# Editing a minibinder against a CENP-V/GFA domain protein

The target is a CENP-V/GFA domain-containing protein from Gammaproteobacteria.

Target sequence: MKKITGGCLCGSVTFEVSNDFSQFHLCHCQQCQKITGSAHASNLFCKSSHITWLAGTDKTKRFDYPDRHFARVFCTECGTGLPYLVNKGKTLIVPAGSLDLDEETVLNVAPQDNIFWHERAAWYDAALAAPTFAGFPK

Starting minibinder: GEDEEVDENYDMEPVLVFYLIMGGRIFTKKQFDEFEKRSLAVAAKGVKSKKKFQRLLQEIADEVKAENQ

Co-folded model of the target and the binder:
Amino acid sequence: MKKITGGCLCGSVTFEVSNDFSQFHLCHCQQCQKITGSAHASNLFCKSSHITWLAGTDKTKRFDYPDRHFARVFCTECGTGLPYLVNKGKTLIVPAGSLDLDEETVLNVAPQDNIFWHERAAWYDAALAAPTFAGFPK
Amino acid sequence: GEDEEVDENYDMEPVLVFYLIMGGRIFTKKQFDEFEKRSLAVAAKGVKSKKKFQRLLQEIADEVKAENQ
């Protein structure tokens, strides 16, 4: 199975993961908005055995939300959200933005839905209608 | 309809796993224990339709939320 590399923005933490994801969900819940600072999380799901951490695990930190089975793992040097274990350690959630994707490195799945849509950011519908520019706005 | 629909490529496990993970993220641990218990019971009976299984799981989520308001 082909491997995809990933890591944090600063390069301190690196990993690789099998390109064998079972699900891909864009989650718009308020909790995901807070944890990403954006409109939604981009969550890839795979078995926890599919990841190999390559470097920098001593520069990761896990935050466990009180009284829920919700966690975040992030680079302590730059704050990048990183893969984390859920489902009693059986499932890995991979932030799609943490992967090194390009025209030659394409995921085995596409986003299958936008979930918790009723909680979506109040500005998101406007974002979808906004004009696009290849670079700086004109 | 949709209650009688059978998905030939349907696998119940990914649906269940998704709902358990999302339940863990949005419920308190007490609410989640009840949600997990009821969800596993429905899964054990075997549901042939993906849409019906999703609906049943969503109904359990709504019930658990209402019971712990």
């Amino acid at each position: 199975m082909k491997k995809i590399t990933g890591g944090c923005l600063c390069g301190s933490v690196t990993f690789e993961v099998s390109n064998d994801f079972s699900q891909f969900h864009l989650c718009h819940c308020q909790q995901c908005q807070k944890i990403t600072g954006s409109a939604h999380a981009s969550n890839l799901f795979c078995k926890s055995s599919h990841i190999t951490w390559l470097a920098g695990t001593d520069k990761t930190k896990r935050f466990d939300y009180p009284d829920r089975h919700f966690a975040r793992v992030f680079c302590t040097e730059c704050g990048t959200g990183l893969p984390y274990l859920v489902n009693k350690g059986k499932t890995l959630i991979v932030p799609a933005g943490s992967l090194d994707l390009d025209e030659e490195t394409v995921l085995n799945v596409a986003p299958q839905d936008n979930i918790f849509w009723h909680e979506r950011a109040a500005w998101y519908d406007a974002a979808l209608a906004a004009p696009t520019f290849a670079g700086f706005p004109k | 309809g949709e209650d009688e629909e059978v998905d030939e490529n349907y696998d119940m496990e990914p649906v269940l796993v998704f709902y358990l993970i999302m339940g863990g993220r949005i419920f308190t641990k007490k609410q989640f224990d009840e949600f997990e218990k009821r969800s596993l019971a429905v899964a054990a009976k075997g549901v042939k339709s993906k849409k019906k299984f999703q609906r049943l799981l969503q109904e359990i989520a709504d019930e658990v939320k209402a019971e712990n308001q």

All structures and binding changes described here are computational predictions, not experimental observations.

## F27→Q

Binder F27 sits in the loop after the first helix and only grazes target D67 and R68. Glutamine here is predicted to weaken binding sharply, so the starting design remains the current lead. The model finds no reliable placement for the binder. Such faint contacts hardly explain this, though the hydrophobic ring may support the binder's own fold.

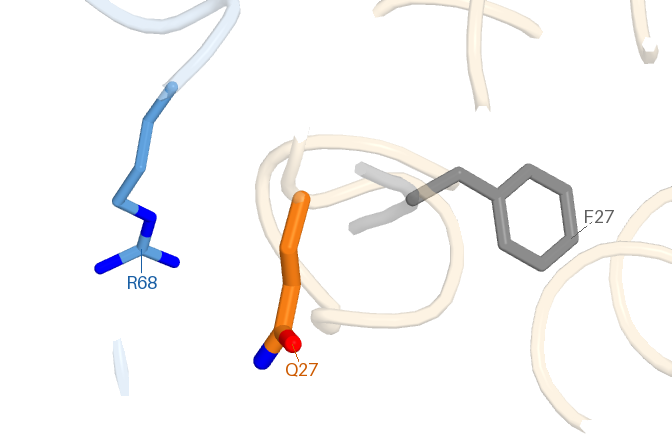
F27→Q near target R68, with the old side chain gray, the new one orange and target residues blue. In every panel, a dashed line is a polar contact in that particular model; some don't hold up in repeat predictions, and the text doesn't count them.

## V17→I and G24→R

In the binder's first helix, V17 brushes target N87 and T91, while G24 makes a backbone hydrogen bond with target H69. The design is far less likely to bind, by the model, and has no dependable pose. Arginine may crowd a close backbone approach, but the two edits cannot be separated.

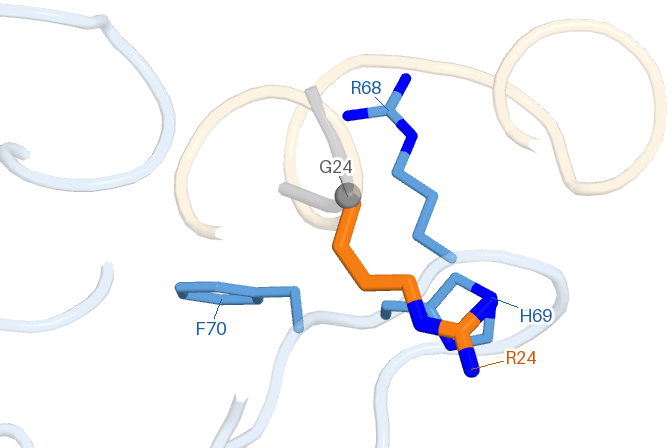
G24→R laid onto the earlier pose, beside target R68, H69 and F70.

## P14→D and R25→E

The backbone of binder P14 hydrogen-bonds to target Q23. Binder R25, further along the helix, packs against target F70 and hydrogen-bonds to Y84 and, through its backbone, Q31. This pair comes out ahead in the prediction and becomes the current lead.

D14 keeps the Q23 bond. E25 keeps Q31 and F70, but trades Y84 for a salt bridge with target R72. Replacing a positive charge near that arginine plausibly helps, although D14 may share the credit.

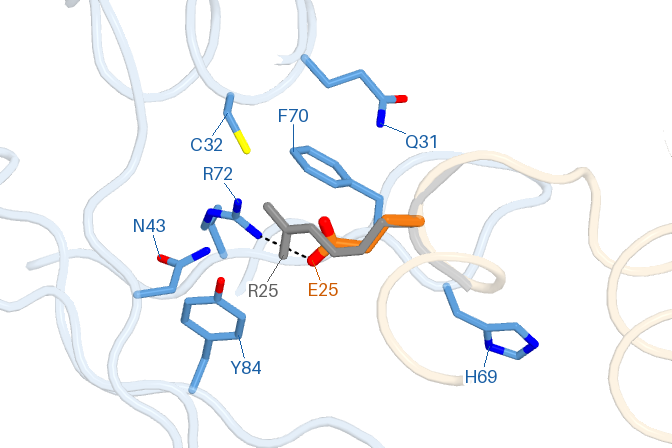
R25→E among target Q31, F70, R72 and Y84.

## F18→Y

Binder F18, in the first helix, rests against target H25, F45 and I115. Adding a hydroxyl is predicted to weaken binding greatly. The tyrosine retains H25 and F45 but touches Q23 in place of I115. This largely nonpolar patch probably accommodates the extra polar group poorly.

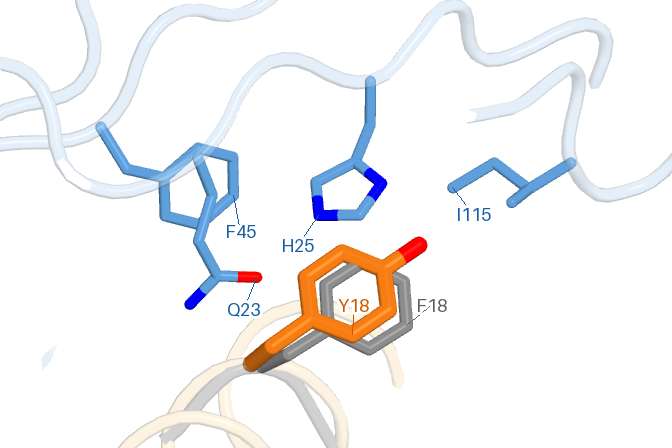
F18→Y with target Q23, H25, F45 and I115.

## E25→M

Binder E25 holds the salt bridge to target R72, along with the Q31 and F70 contacts. With methionine, predicted binding is about unchanged, and the current lead keeps its glutamate.

M25 gives up the bridge, keeps Q31 and F70, and reaches target C27, C29 and F116, while binder I21 loses target N87. The salt bridge seems replaceable, perhaps because nonpolar packing compensates.

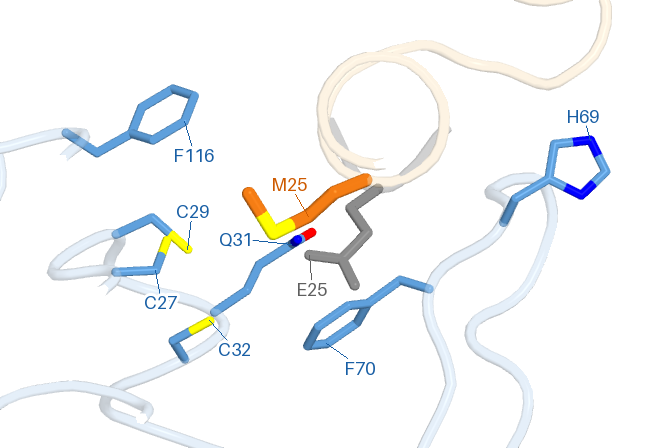
E25→M near target C27, C29, Q31, F70 and F116.

## G24→S

Binder G24, backbone-bonded to target H69, now changes alone. Serine comes out far behind in the prediction. The hydrogen bond survives, and the new side chain lies against H69, so no lost contact accounts for the result. There may be too little room, or the binder may need glycine's backbone freedom near the helix end.

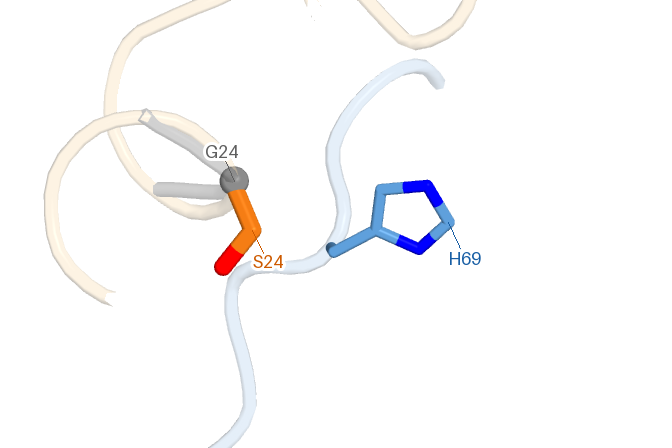
G24→S beside target H69.

## I21→L and I26→V

Both residues belong to the binder's first helix: I21 nestles among target F45, V86, N87 and T91, and I26 leans on target F116. By the model, the resulting design is much less likely to bind. No convincing complex emerges. Leucine's different branching could spoil the fit at 21, or valine could be too short at 26.

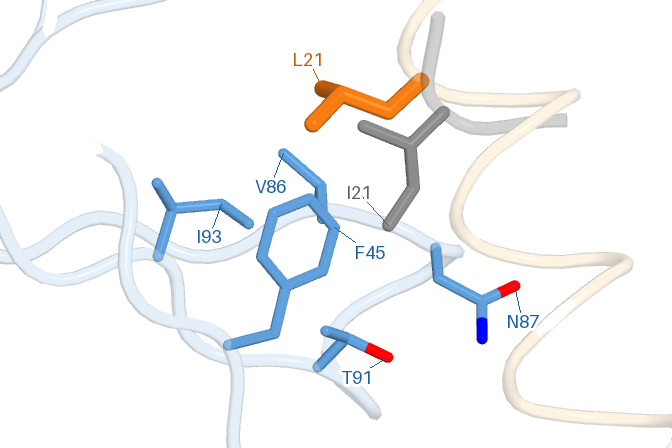
I21→L among target F45, V86, N87, T91 and I93.

## I26→Q

Binder I26, against target F116, is replaced by a longer, polar residue. The edit is predicted to strengthen binding and joins D14 and E25 in the current lead.

Q26 still contacts F116, and binder T28 now meets target D67. Glutamine may offer enough carbon chain for packing, with a tip suited to polar surroundings. It could also let the following loop settle differently.

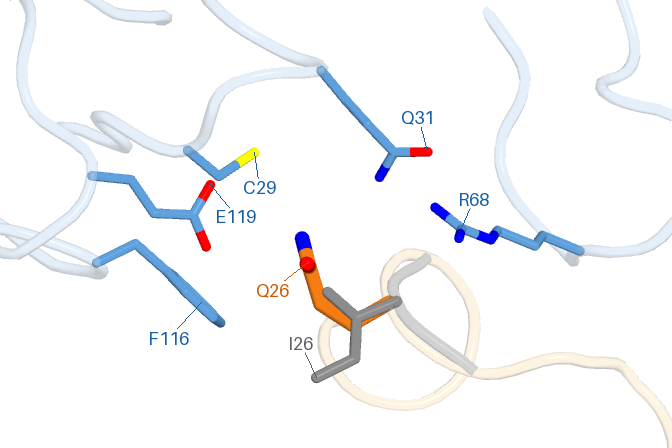
I26→Q near target C29, Q31, R68, F116 and E119.

## Q26→N

Binder Q26, which touches target F116, is shortened by one methylene. The design falls far behind in the prediction, with no trustworthy pose. An amide alone is apparently insufficient: asparagine may lack the reach, and it generally suits helices less well.

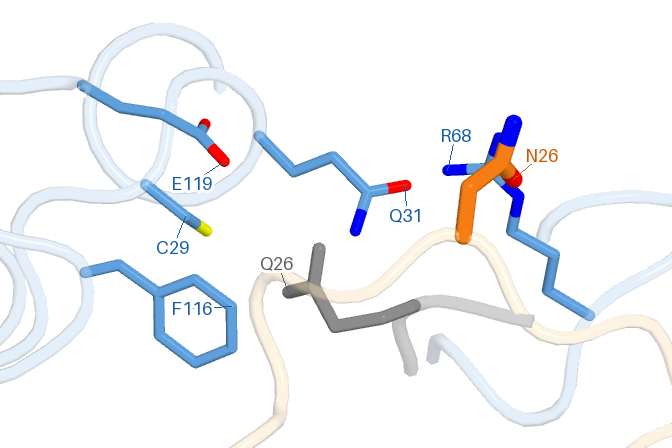
Q26→N laid onto the earlier pose, near target C29, Q31, R68, F116 and E119.

## K29→R and F32→L

In the binder's second helix, K29 lies along target D67, R68 and H69 and makes a backbone hydrogen bond with D67. Binder F32 also touches H69. Together, the edits are predicted to weaken binding severely.

R29 keeps only the backbone bond, while L32 still meets H69. The binder's G24 bond to H69 and T28 contact with D67 disappear, and binder M22 replaces F18 against target F45. The hold on this target loop seems to loosen, though either edit could be responsible.

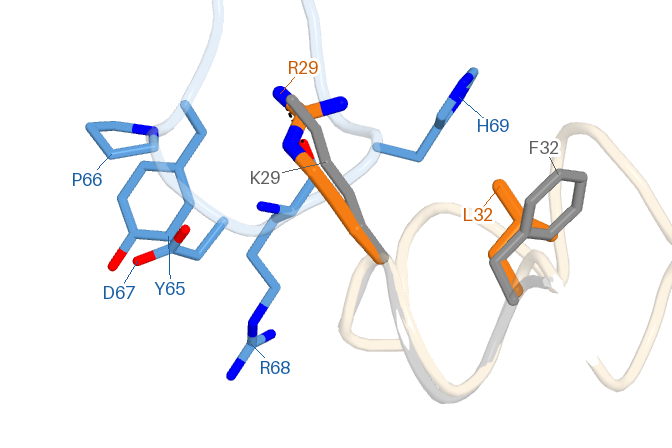
K29→R and F32→L along target D67, R68 and H69.

## G24→H and Q26→L

These edits replace binder G24, backbone-bonded to target H69, and binder Q26, next to target F116. The model makes this design far less likely to bind.

H24 presses against H69 and hydrogen-bonds to its backbone, and L26 retains F116. Binder E25 gains a backbone hydrogen bond to target R68, but binder T28 leaves D67. The serine result makes position 24 a suspect, without clearing leucine.

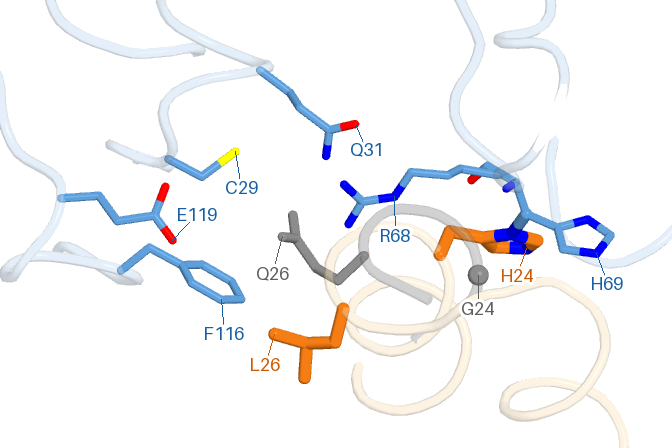
G24→H and Q26→L near target Q31, R68, H69 and F116.

## Q26→Y

An aromatic ring takes the place of binder Q26 against target F116. It comes out behind in the prediction, though less drastically than asparagine. Y26 also touches F116, so the contacts leave the loss unexplained. A rigid ring may fit less comfortably than flexible glutamine.

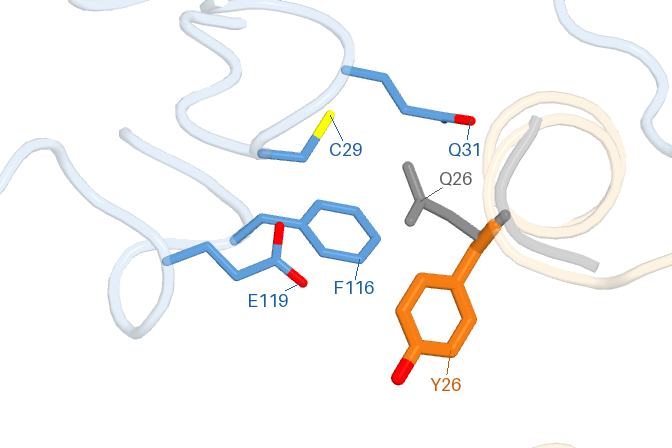
Q26→Y with target C29, Q31, F116 and E119.

## F27→R and E36→R

Binder F27 skims target D67 and R68, while binder E36, in the second helix, forms a salt bridge with target K88. The two arginines are predicted to weaken binding substantially.

R27 remains peripheral, and R36 puts a positive charge beside K88. Binder T28 loses target D67, binder K29 loses H69, and binder M22 takes over F45 from F18. Repulsion is a plausible cause, as is losing the hydrophobic residue at 27.

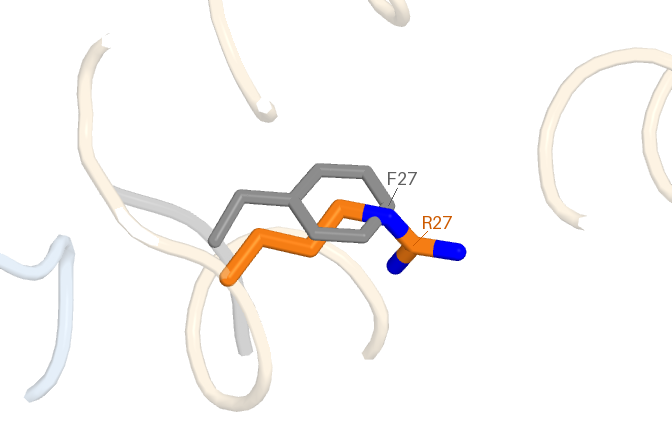
F27→R, with no target residue close enough to be drawn.

## E25→M and E36→H

Binder E25 pairs with target R72, and binder E36 with target K88. Changing both leaves the design far behind in the prediction.

Both salt bridges go. M25 keeps only Q31 and F70, and H36 finds no stable partner. Methionine was tolerated before, which points toward position 36, but here it also lacks its earlier extra packing.

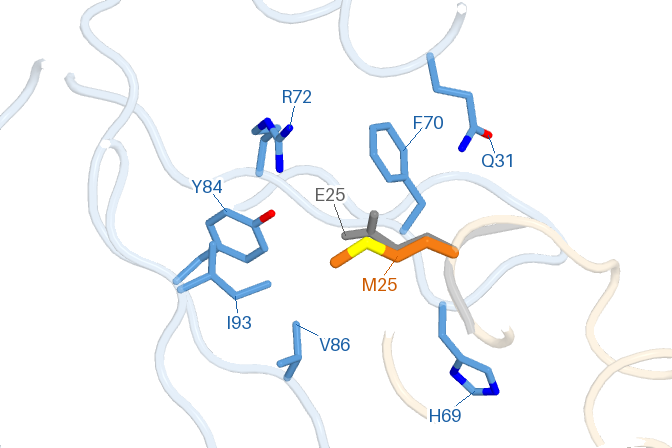
E25→M near target Q31, H69, F70 and R72.

## F18→Y with Q26 present

Binder F18 still contacts target H25, F45 and I115, and the current lead now carries Q26. With tyrosine, the design is less likely to bind, by the model, though the drop is milder than before. This time the ring keeps H25 and I115 and loses F45. Both results suggest that the hydroxyl is a poor fit here.

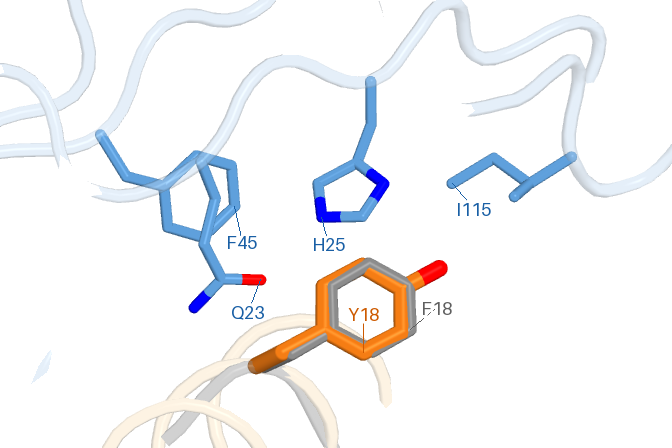
F18→Y beside target Q23, H25, F45 and I115.

## F27→I

Binder F27, at the fringe of target D67 and R68, becomes a smaller hydrophobic residue. The edit is predicted to strengthen binding and is carried forward.

I27 hardly touches the target either. Elsewhere, binder V17 and M22 move against target F45 as F18 leaves it, and G24 loses its bond with H69. The benefit is probably indirect, with isoleucine adjusting the binder's loop and how its first helix sits.

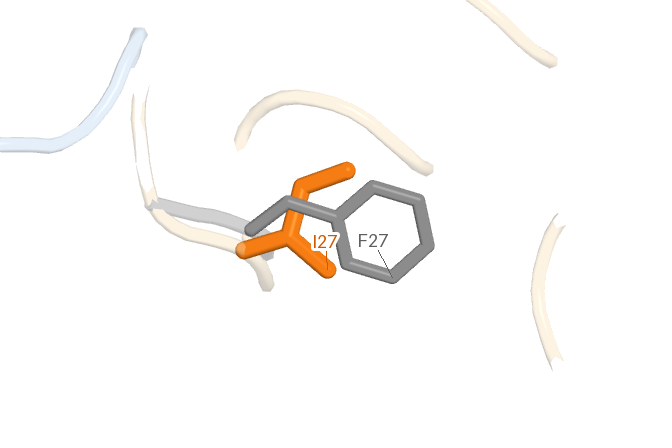
F27→I, with no target residue near enough to be drawn.

## What the target wants

The best design combines P14→D, R25→E, I26→Q and F27→I. By the model, it is far more likely to bind than the starting design, and its interface is confidently predicted.

Final sequence: GEDEEVDENYDMEDVLVFYLIMGGEQITKKQFDEFEKRSLAVAAKGVKSKKKFQRLLQEIADEVKAENQ

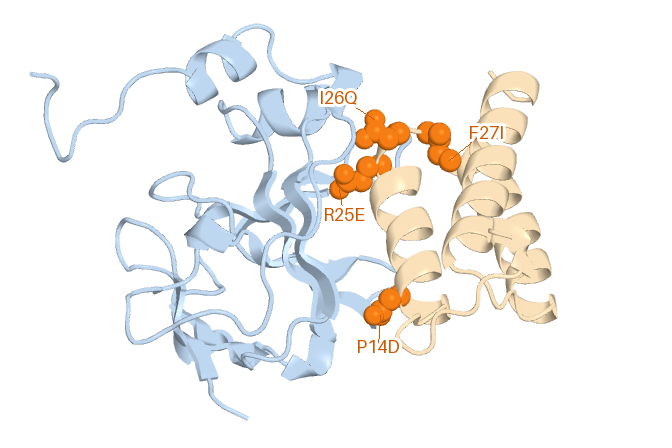
The final complex, with the target pale blue, the binder pale orange and the changed side chains as orange spheres.

The predictions favor a nonpolar face on the binder's first helix. V17, I21 and M22 gather around target F45, I21 also reaches V86, N87 and T91, and F18 covers H25 and I115. Phenylalanine is preferred over tyrosine at 18.

Around that face, binder D14 bonds to target Q23 through its backbone. Binder position 25 takes glutamate beside target R72, although methionine alone does about as well. Position 26 favors long, flexible glutamine against target C29 and F116, over isoleucine, tyrosine and especially asparagine. Position 27 favors a hydrophobic side chain, with isoleucine the best tried.

Binder T28, K29 and F32 hold the target's D67–H69 loop, and E36 supplies a negative charge for target K88. The predictions favor keeping K29, F32, E36 and I21, though each was changed only in a paired edit. They argue against any of the side chains tried in place of G24, polar residues at 27, and a positive charge facing K88.